# Fitting a nanobody to the helical face of a YdhG-like protein

A glutamate projects from a helix of the target, a YdhG-like domain-containing protein from Actinomycetota, with aspartates, an arginine and exposed leucines around it. The starting design, a 121-residue nanobody, gathered its CDR2 loop around this glutamate. All structures and outcomes described here were predicted by computation, and none was measured in an experiment.

Target sequence: MGVVDDALAELPEADRECLQHVIEIARQLVPEATEGMSYGMPALKLDGKPLLGVVAAAKHLSVFPFSPEVVEAVAGRLAGFSLSKGTIRFTAEHPIPDDVVEDVVRLRQAEIRK

Starting nanobody: QVQLVETGGGLVQPGGSLRLSCTASGFTFIGYRMHWVRQAPGKGLEWLSSISYLGTTISYADSVKGRFTISRDNAKNTLYLQMNSLQPDDTAVYFCARELLSLSGSRTDYWGQGTQVTVSS

Predicted complex (target, then binder):
Amino acid sequence: MGVVDDALAELPEADRECLQHVIEIARQLVPEATEGMSYGMPALKLDGKPLLGVVAAAKHLSVFPFSPEVVEAVAGRLAGFSLSKGTIRFTAEHPIPDDVVEDVVRLRQAEIRK
Amino acid sequence: QVQLVETGGGLVQPGGSLRLSCTASGFTFIGYRMHWVRQAPGKGLEWLSSISYLGTTISYADSVKGRFTISRDNAKNTLYLQMNSLQPDDTAVYFCARELLSLSGSRTDYWGQGTQVTVSS
């Protein structure tokens, strides 16, 4: 198991299942992605660059596409979510819509493969 | 070369069913949202349905909701439209189209040649 799977295994069930779902979407879209640490967080990596990082904090979950431009591109579809530069915050009770997760991954993949 | 080829059209009686297929080649199919669009005789294009990369998010126009089902098989590079309870107003040429996403937005960039569906008694 990789560093992403290890980090998720330690979480409460609802948080774990929620982040596992996000990671599974990313793995299906980019099956060649690998696991590693990037900027101190567990992440999927593509061609040696960080594709998507995941964080579980005390009061929320986050995904990190390592690109403020990607977050900005999907921000109009994330009303009701807390956003910051390069970060989308959510909870297991209010998850990121699947189609937005898909777009985040595809946009970041396209940035990496420029 | 990018190609989208629709098949499965034909003549059907009112209340009947058809399943359309759109076979994609020349590009990485899973990397694109896909759409079905139709054009009735003498009319403009009418968007019918869309499906996300993995099939997790699906949308329908009100005119077909509950009667049509979009699906995709990414292993076969094929998009489908199951059409039930067909009526004469569904008579049209049916097109599949792909949607390209970029940081500046999305656009439909390639279309198939279409397949004719005719609903008449």

Residues are numbered sequentially along each chain, without an antibody numbering scheme. The glutamate, target E102, formed hydrogen bonds with binder S52, Y53 and T56. In CDR1, I30 touched target L29 and R33 paired with target D103, while in CDR3, L101 and L103 lay against target L107. Each trial altered the best design so far, called the current lead.

## Trial 1: S102→T

Against the starting design, S102→T was predicted to tie on binding. This CDR3 serine only grazed target L107, and threonine did the same despite its extra methyl group. The serine was retained.

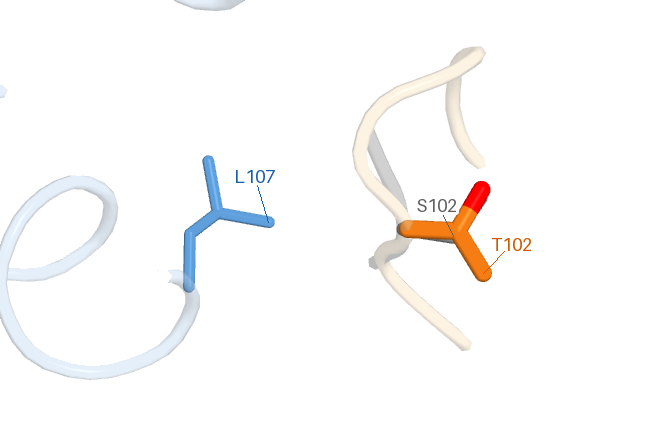
Binder S102→T beside target L107, with the old side chain in gray, the new one in orange and the target in blue. Here and below, any dashes link polar atoms that lie close in one sampled model; the description keeps to bonds found in a majority of the models.

## Trial 2: L101→I

With L101→I introduced into CDR3, binding was expected to stay about the same. Isoleucine branches closer to the backbone than leucine, but both rested against target D103 and L107. Either shape apparently suited this surface, and the current lead stood.

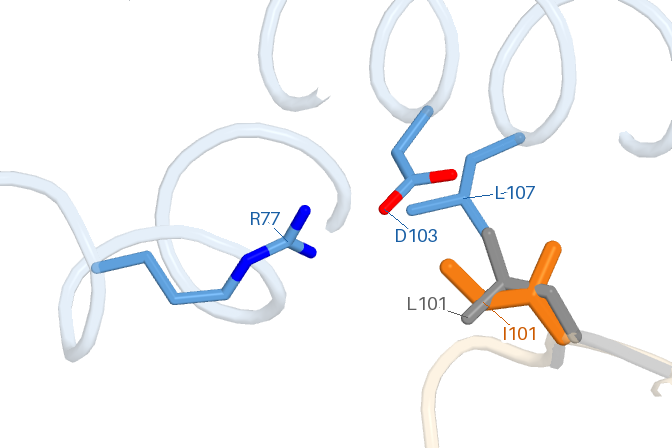
Binder L101→I with target R77, D103 and L107.

## Trial 3: L103→F

The L103→F mutant was modelled to bind about as avidly as the current lead. The CDR3 leucine covered target E69, V70 and L107, and the larger ring also reached target E111. That added reach brought no evident benefit, so leucine stayed.

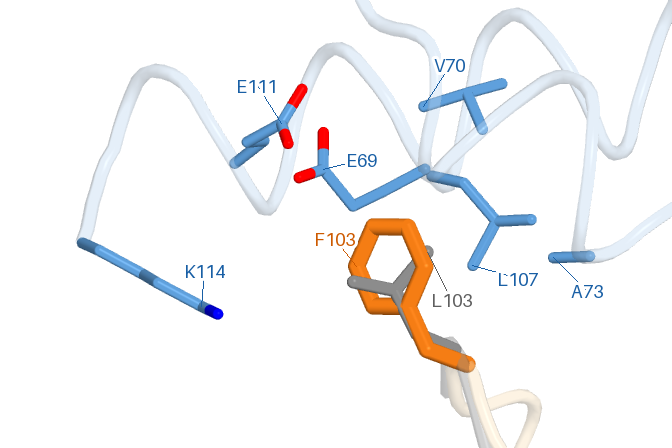
Binder L103→F among target E69, V70, A73, L107, E111 and K114.

## Trial 4: Y32→F

Against the current lead, Y32→F gave a likely tie in computed binding. Neither ring kept a persistent contact with the target from this CDR1 position, which probably explains why removing the hydroxyl mattered little. The substitution was not adopted.

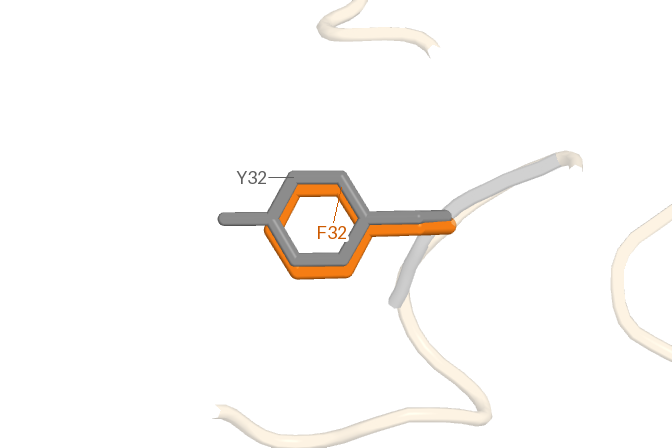
Binder Y32→F, with no target residue near enough to be drawn.

## Trial 5: T57→N

When T57→N was introduced, predicted binding remained much the same. Asparagine lay against target D99 as the CDR2 threonine had, although the backbone hydrogen bond between binder Y53 and target E102 disappeared. Another small polar residue seemed tolerable here, but the current lead kept threonine.

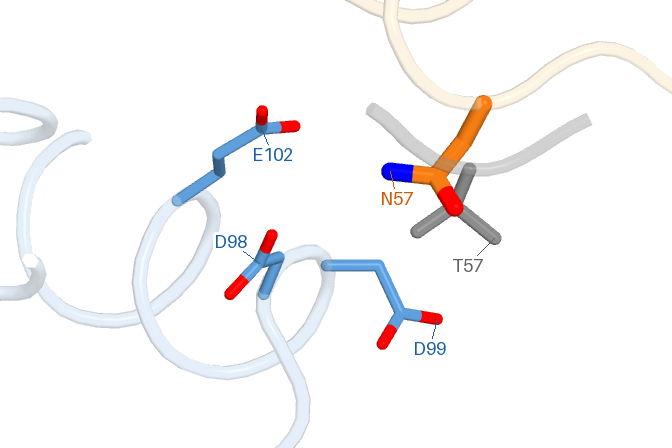
Binder T57→N near target D98, D99 and E102.

## Trial 6: R107→Y + T108→I

The R107→Y + T108→I mutant was expected to bind much as the current lead did. The pair removed a positive charge and added hydrophobic surface to CDR3, yet neither position engaged the target steadily before or after. Both substitutions were set aside.

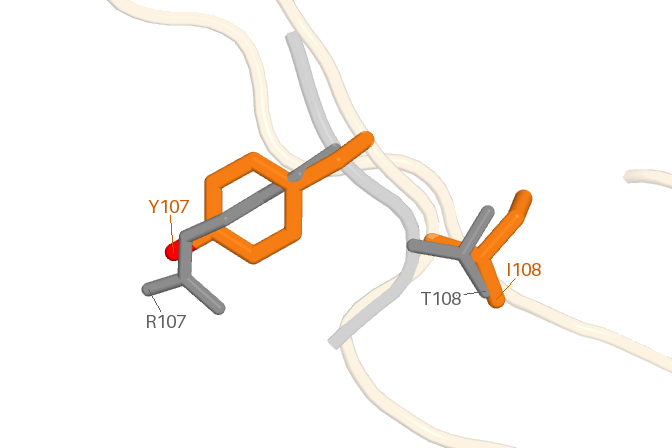
Binder R107→Y + T108→I, with no target residue within drawing distance.

## Trial 7: Y53→F

Against the current lead, Y53→F was predicted to win on binding. The CDR2 tyrosine had nestled among target L29, E102, D103 and R106, with a hydrogen bond to D103. Phenylalanine gave up that bond but preserved the packing and the backbone hydrogen bond to target E102. The neighbouring binder residue, L54, gained its own backbone bond to that glutamate.

A hydroxyl at an interface must repay the cost of leaving water. This one may not have done so, or its removal may have let the loop settle better. F53 was carried forward.

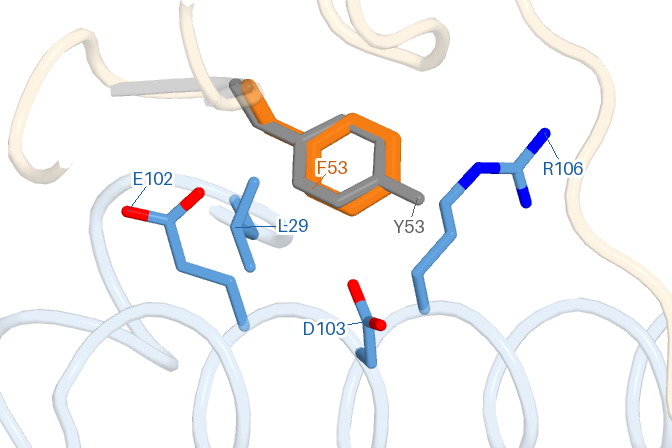
Binder Y53→F among target L29, E102, D103 and R106.

## Trial 8: L54→R

With L54→R in the binder, binding was expected to weaken. Arginine retained the leucine's contacts with target I25, Q28, L29 and E102, adding a hydrogen bond to Q28 and salt bridges to target D98 and E102. However, the backbone bond from position 54 to E102 vanished, as did the bonds from binder S52 and F53 to that residue. F53 also drew away from target D103.

The new charge pairs apparently could not compensate for disturbing the loop's fit, and arginine was rejected.

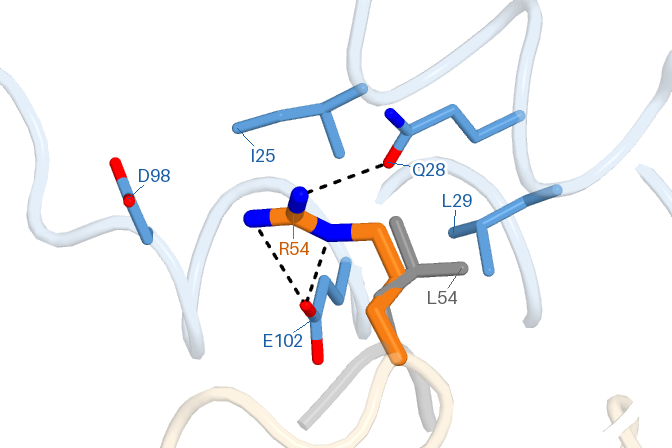
Binder L54→R with target I25, Q28, L29, D98 and E102.

## Trial 9: L54→V

The L54→V mutant was predicted to bind more avidly than the current lead. Valine no longer reached target I25, but still met Q28, L29 and E102 and kept the backbone bond to the glutamate. Binder T56 took over the contact with I25 and gained a backbone hydrogen bond to E102.

The shorter side chain seems to have made room for the rest of CDR2 to approach. V54 joined F53 in the current lead.

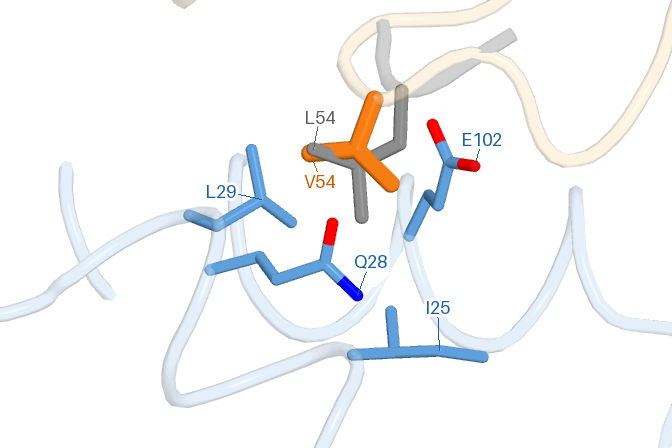
Binder L54→V beside target I25, Q28, L29 and E102.

## Trial 10: T57→V

Against the current lead, T57→V lost on computed binding. In this background the threonine formed a hydrogen bond to the backbone of target D99. Valine, similar in shape but lacking a hydroxyl, touched target D98 and D99 without that bond. Binder T56 also lost its packing against target I25 and E102 and its backbone bond to E102.

Together with the earlier tolerance of asparagine, this suggested that the position prefers a polar group beside the target's aspartates. Threonine remained.

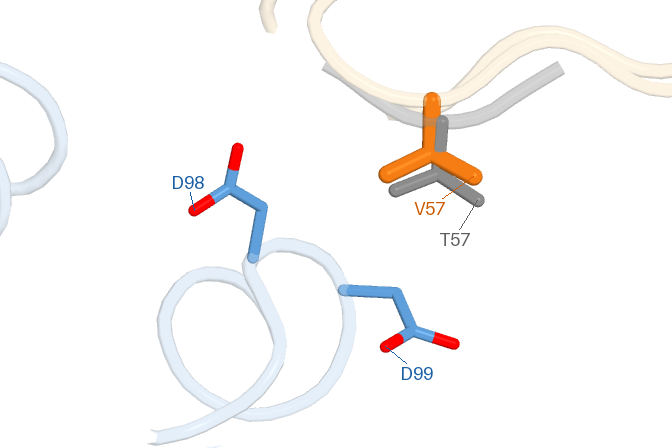
Binder T57→V next to target D98 and D99.

## Trial 11: I30→L + V54→L

Introducing I30→L + V54→L was predicted to weaken binding. Binder L30 still touched target L29 and made a backbone hydrogen bond to target R106, while binder G31 lost its own. The restored L54 reclaimed target I25 from binder T56, and binder F53 lost contact with target L29.

Undoing the valine of trial 9 plausibly contributed, but I30→L was not tested alone, so its share is unknown. Neither substitution was kept.

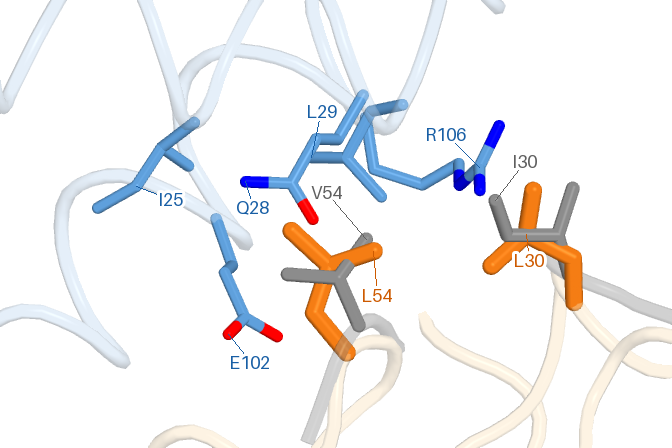
Binder I30→L + V54→L with target I25, Q28, L29, E102 and R106.

## Trial 12: R33→H

The R33→H mutant was modelled to bind far less avidly than the current lead. The CDR1 arginine had formed a salt bridge with target D103, despite lying near the like charge of target R77. Histidine, shorter and mostly neutral, offered D103 only a hydrogen bond, and binder T57 lost its bond to the backbone of target D99.

The salt bridge appeared to be worth much more than any relief from repulsion. Arginine stayed.

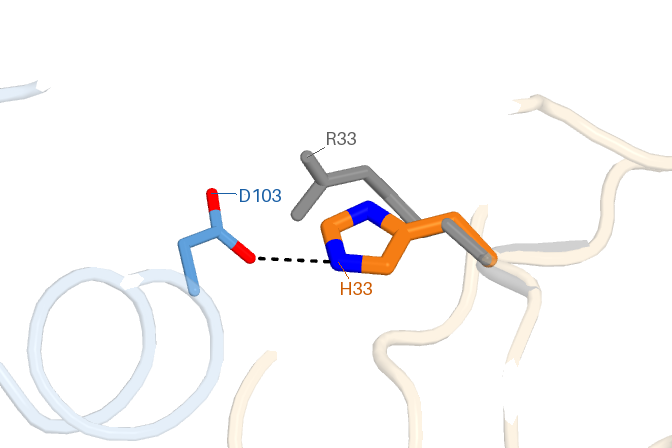
Binder R33→H facing target D103.

## Trial 13: L103→M

Against the current lead, L103→M was expected to tie on binding. Like phenylalanine before it, methionine preserved the contacts with target E69, V70 and L107 and extended to E111. This patch seemed to accept hydrophobic side chains of several shapes, and leucine was left in place.

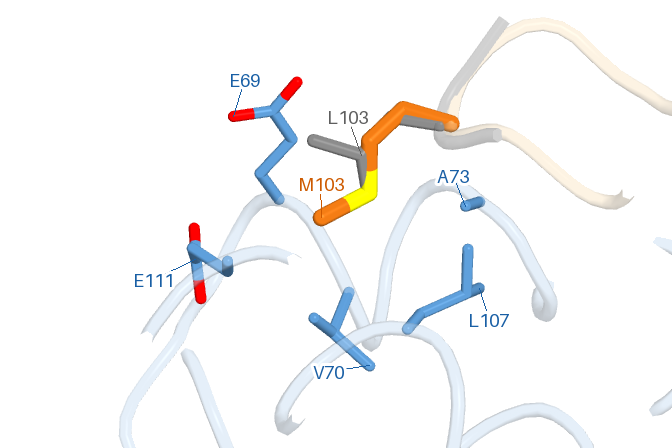
Binder L103→M among target E69, V70, A73, L107 and E111.

## Trial 14: G31→Q + S102→T

With G31→Q + S102→T introduced, predicted binding improved. The CDR1 glycine had held target R106 through a backbone hydrogen bond alone. Glutamine kept that bond, lay along the arginine and added a side-chain hydrogen bond to it. Binder T102 merely brushed target L107, as serine had.

Because S102→T alone had tied in trial 1, glutamine is the likelier source of the gain, although that comparison used an earlier background. Both substitutions were carried forward.

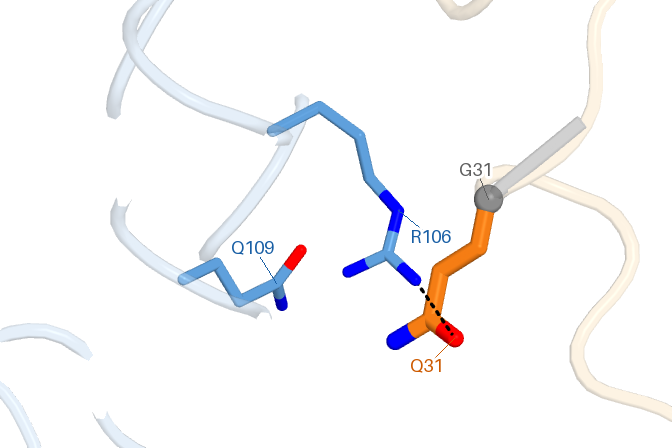
Binder G31→Q beside target R106 and Q109.

## Trial 15: G55→Y

The G55→Y mutant was expected to bind far less avidly than the current lead. Glycine had scarcely met target E102, whereas tyrosine spread over target H21, E24 and I25, and the pose changed. Binder R33 gained a salt bridge to target E102 and binder V54 reached I25, but binder E99 came near the like charge of target D103. In CDR1, I30 left target L29, and Q31 lost its side-chain bond and packing with target R106.

Accommodating the ring probably shifted the nanobody at the expense of CDR1. Glycine was retained.

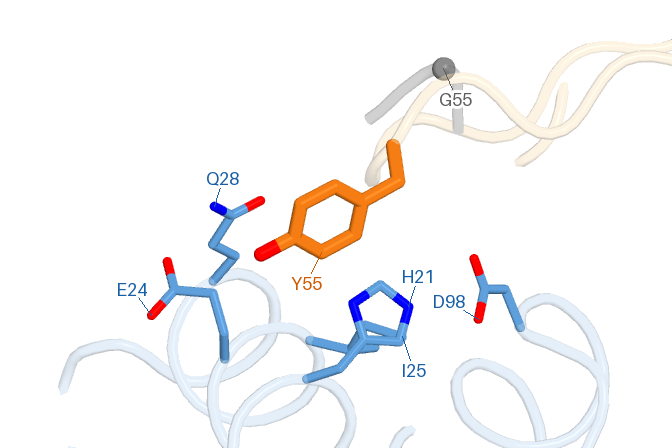
Binder G55→Y, with the old binder laid onto the new pose, near target H21, E24, I25, Q28 and D98.

## Trial 16: S52→H

Against the current lead, S52→H was predicted to lose heavily on binding. Histidine pressed against target D99 and E102 without reproducing the serine's hydrogen bond to E102. Binder F53 lost contact with target D103, and binder T56 with target I25 and D98. The ring was probably too large for a space suited to a hydroxyl, and it was discarded.

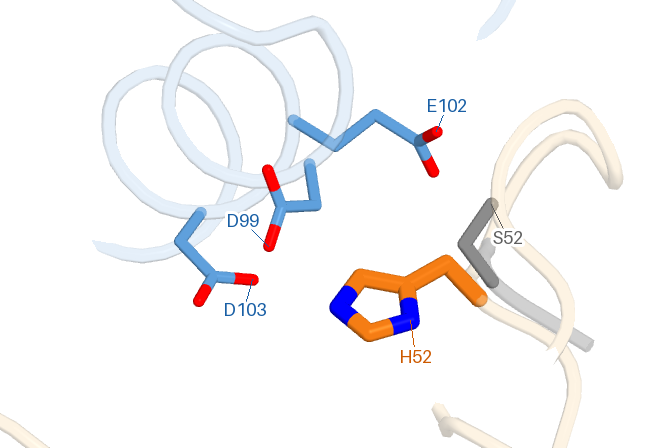
Binder S52→H with target D99, E102 and D103.

## Trial 17: S52→D

When S52→D was introduced, computed binding weakened greatly. No reliable pose emerged, so the new contacts cannot explain the result. On chemical grounds, replacing a hydrogen-bond donor with a carboxylate beside target E102 would exchange attraction for repulsion. Serine stayed.

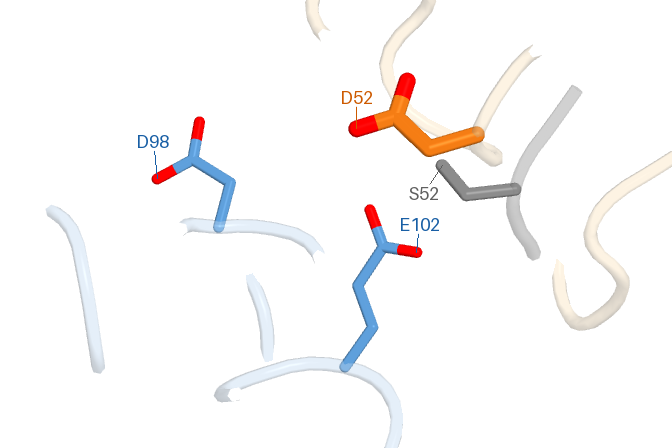
Binder S52→D with target D98 and E102.

## What the target asks of a binder

The best design overall came from trial 14 and carried G31→Q + Y53→F + L54→V + S102→T. It was predicted to bind far better than the starting nanobody, and its interface was modelled with confidence.

Final nanobody: QVQLVETGGGLVQPGGSLRLSCTASGFTFIQYRMHWVRQAPGKGLEWLSSISFVGTTISYADSVKGRFTISRDNAKNTLYLQMNSLQPDDTAVYFCARELLTLSGSRTDYWGQGTQVTVSS

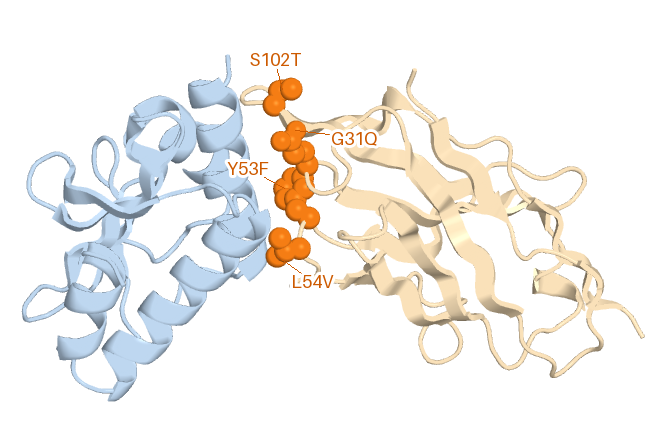
The final complex, with the target in pale blue, the binder in pale orange and the side chains that differ from the start as orange spheres.

The predictions favor a compact CDR2 fitted closely around target E102. In the binder, that means a small hydrogen-bond donor at 52, an aromatic ring without a hydroxyl at 53, a short hydrophobic residue at 54 and glycine at 55. Threonine at 56 also bonds to the glutamate, and a polar residue at 57 suits target D99.

In CDR1, they favor arginine at 33 to pair with target D103 and, probably, glutamine at 31 against target R106, with I30 resting on target L29. In CDR3, hydrophobic residues at 101 and 103 cover target L107 with some freedom of shape. Binder positions 32, 102, 107 and 108 showed little influence.

The substitutions to avoid are those that put bulk or negative charge at binder position 52, a long side chain at 54, a large ring at 55 or a nonpolar group at 57, and those that sacrifice the salt bridge at 33. Even new salt bridges or broader packing went with weaker predicted binding when other binder residues lost their hold on the target.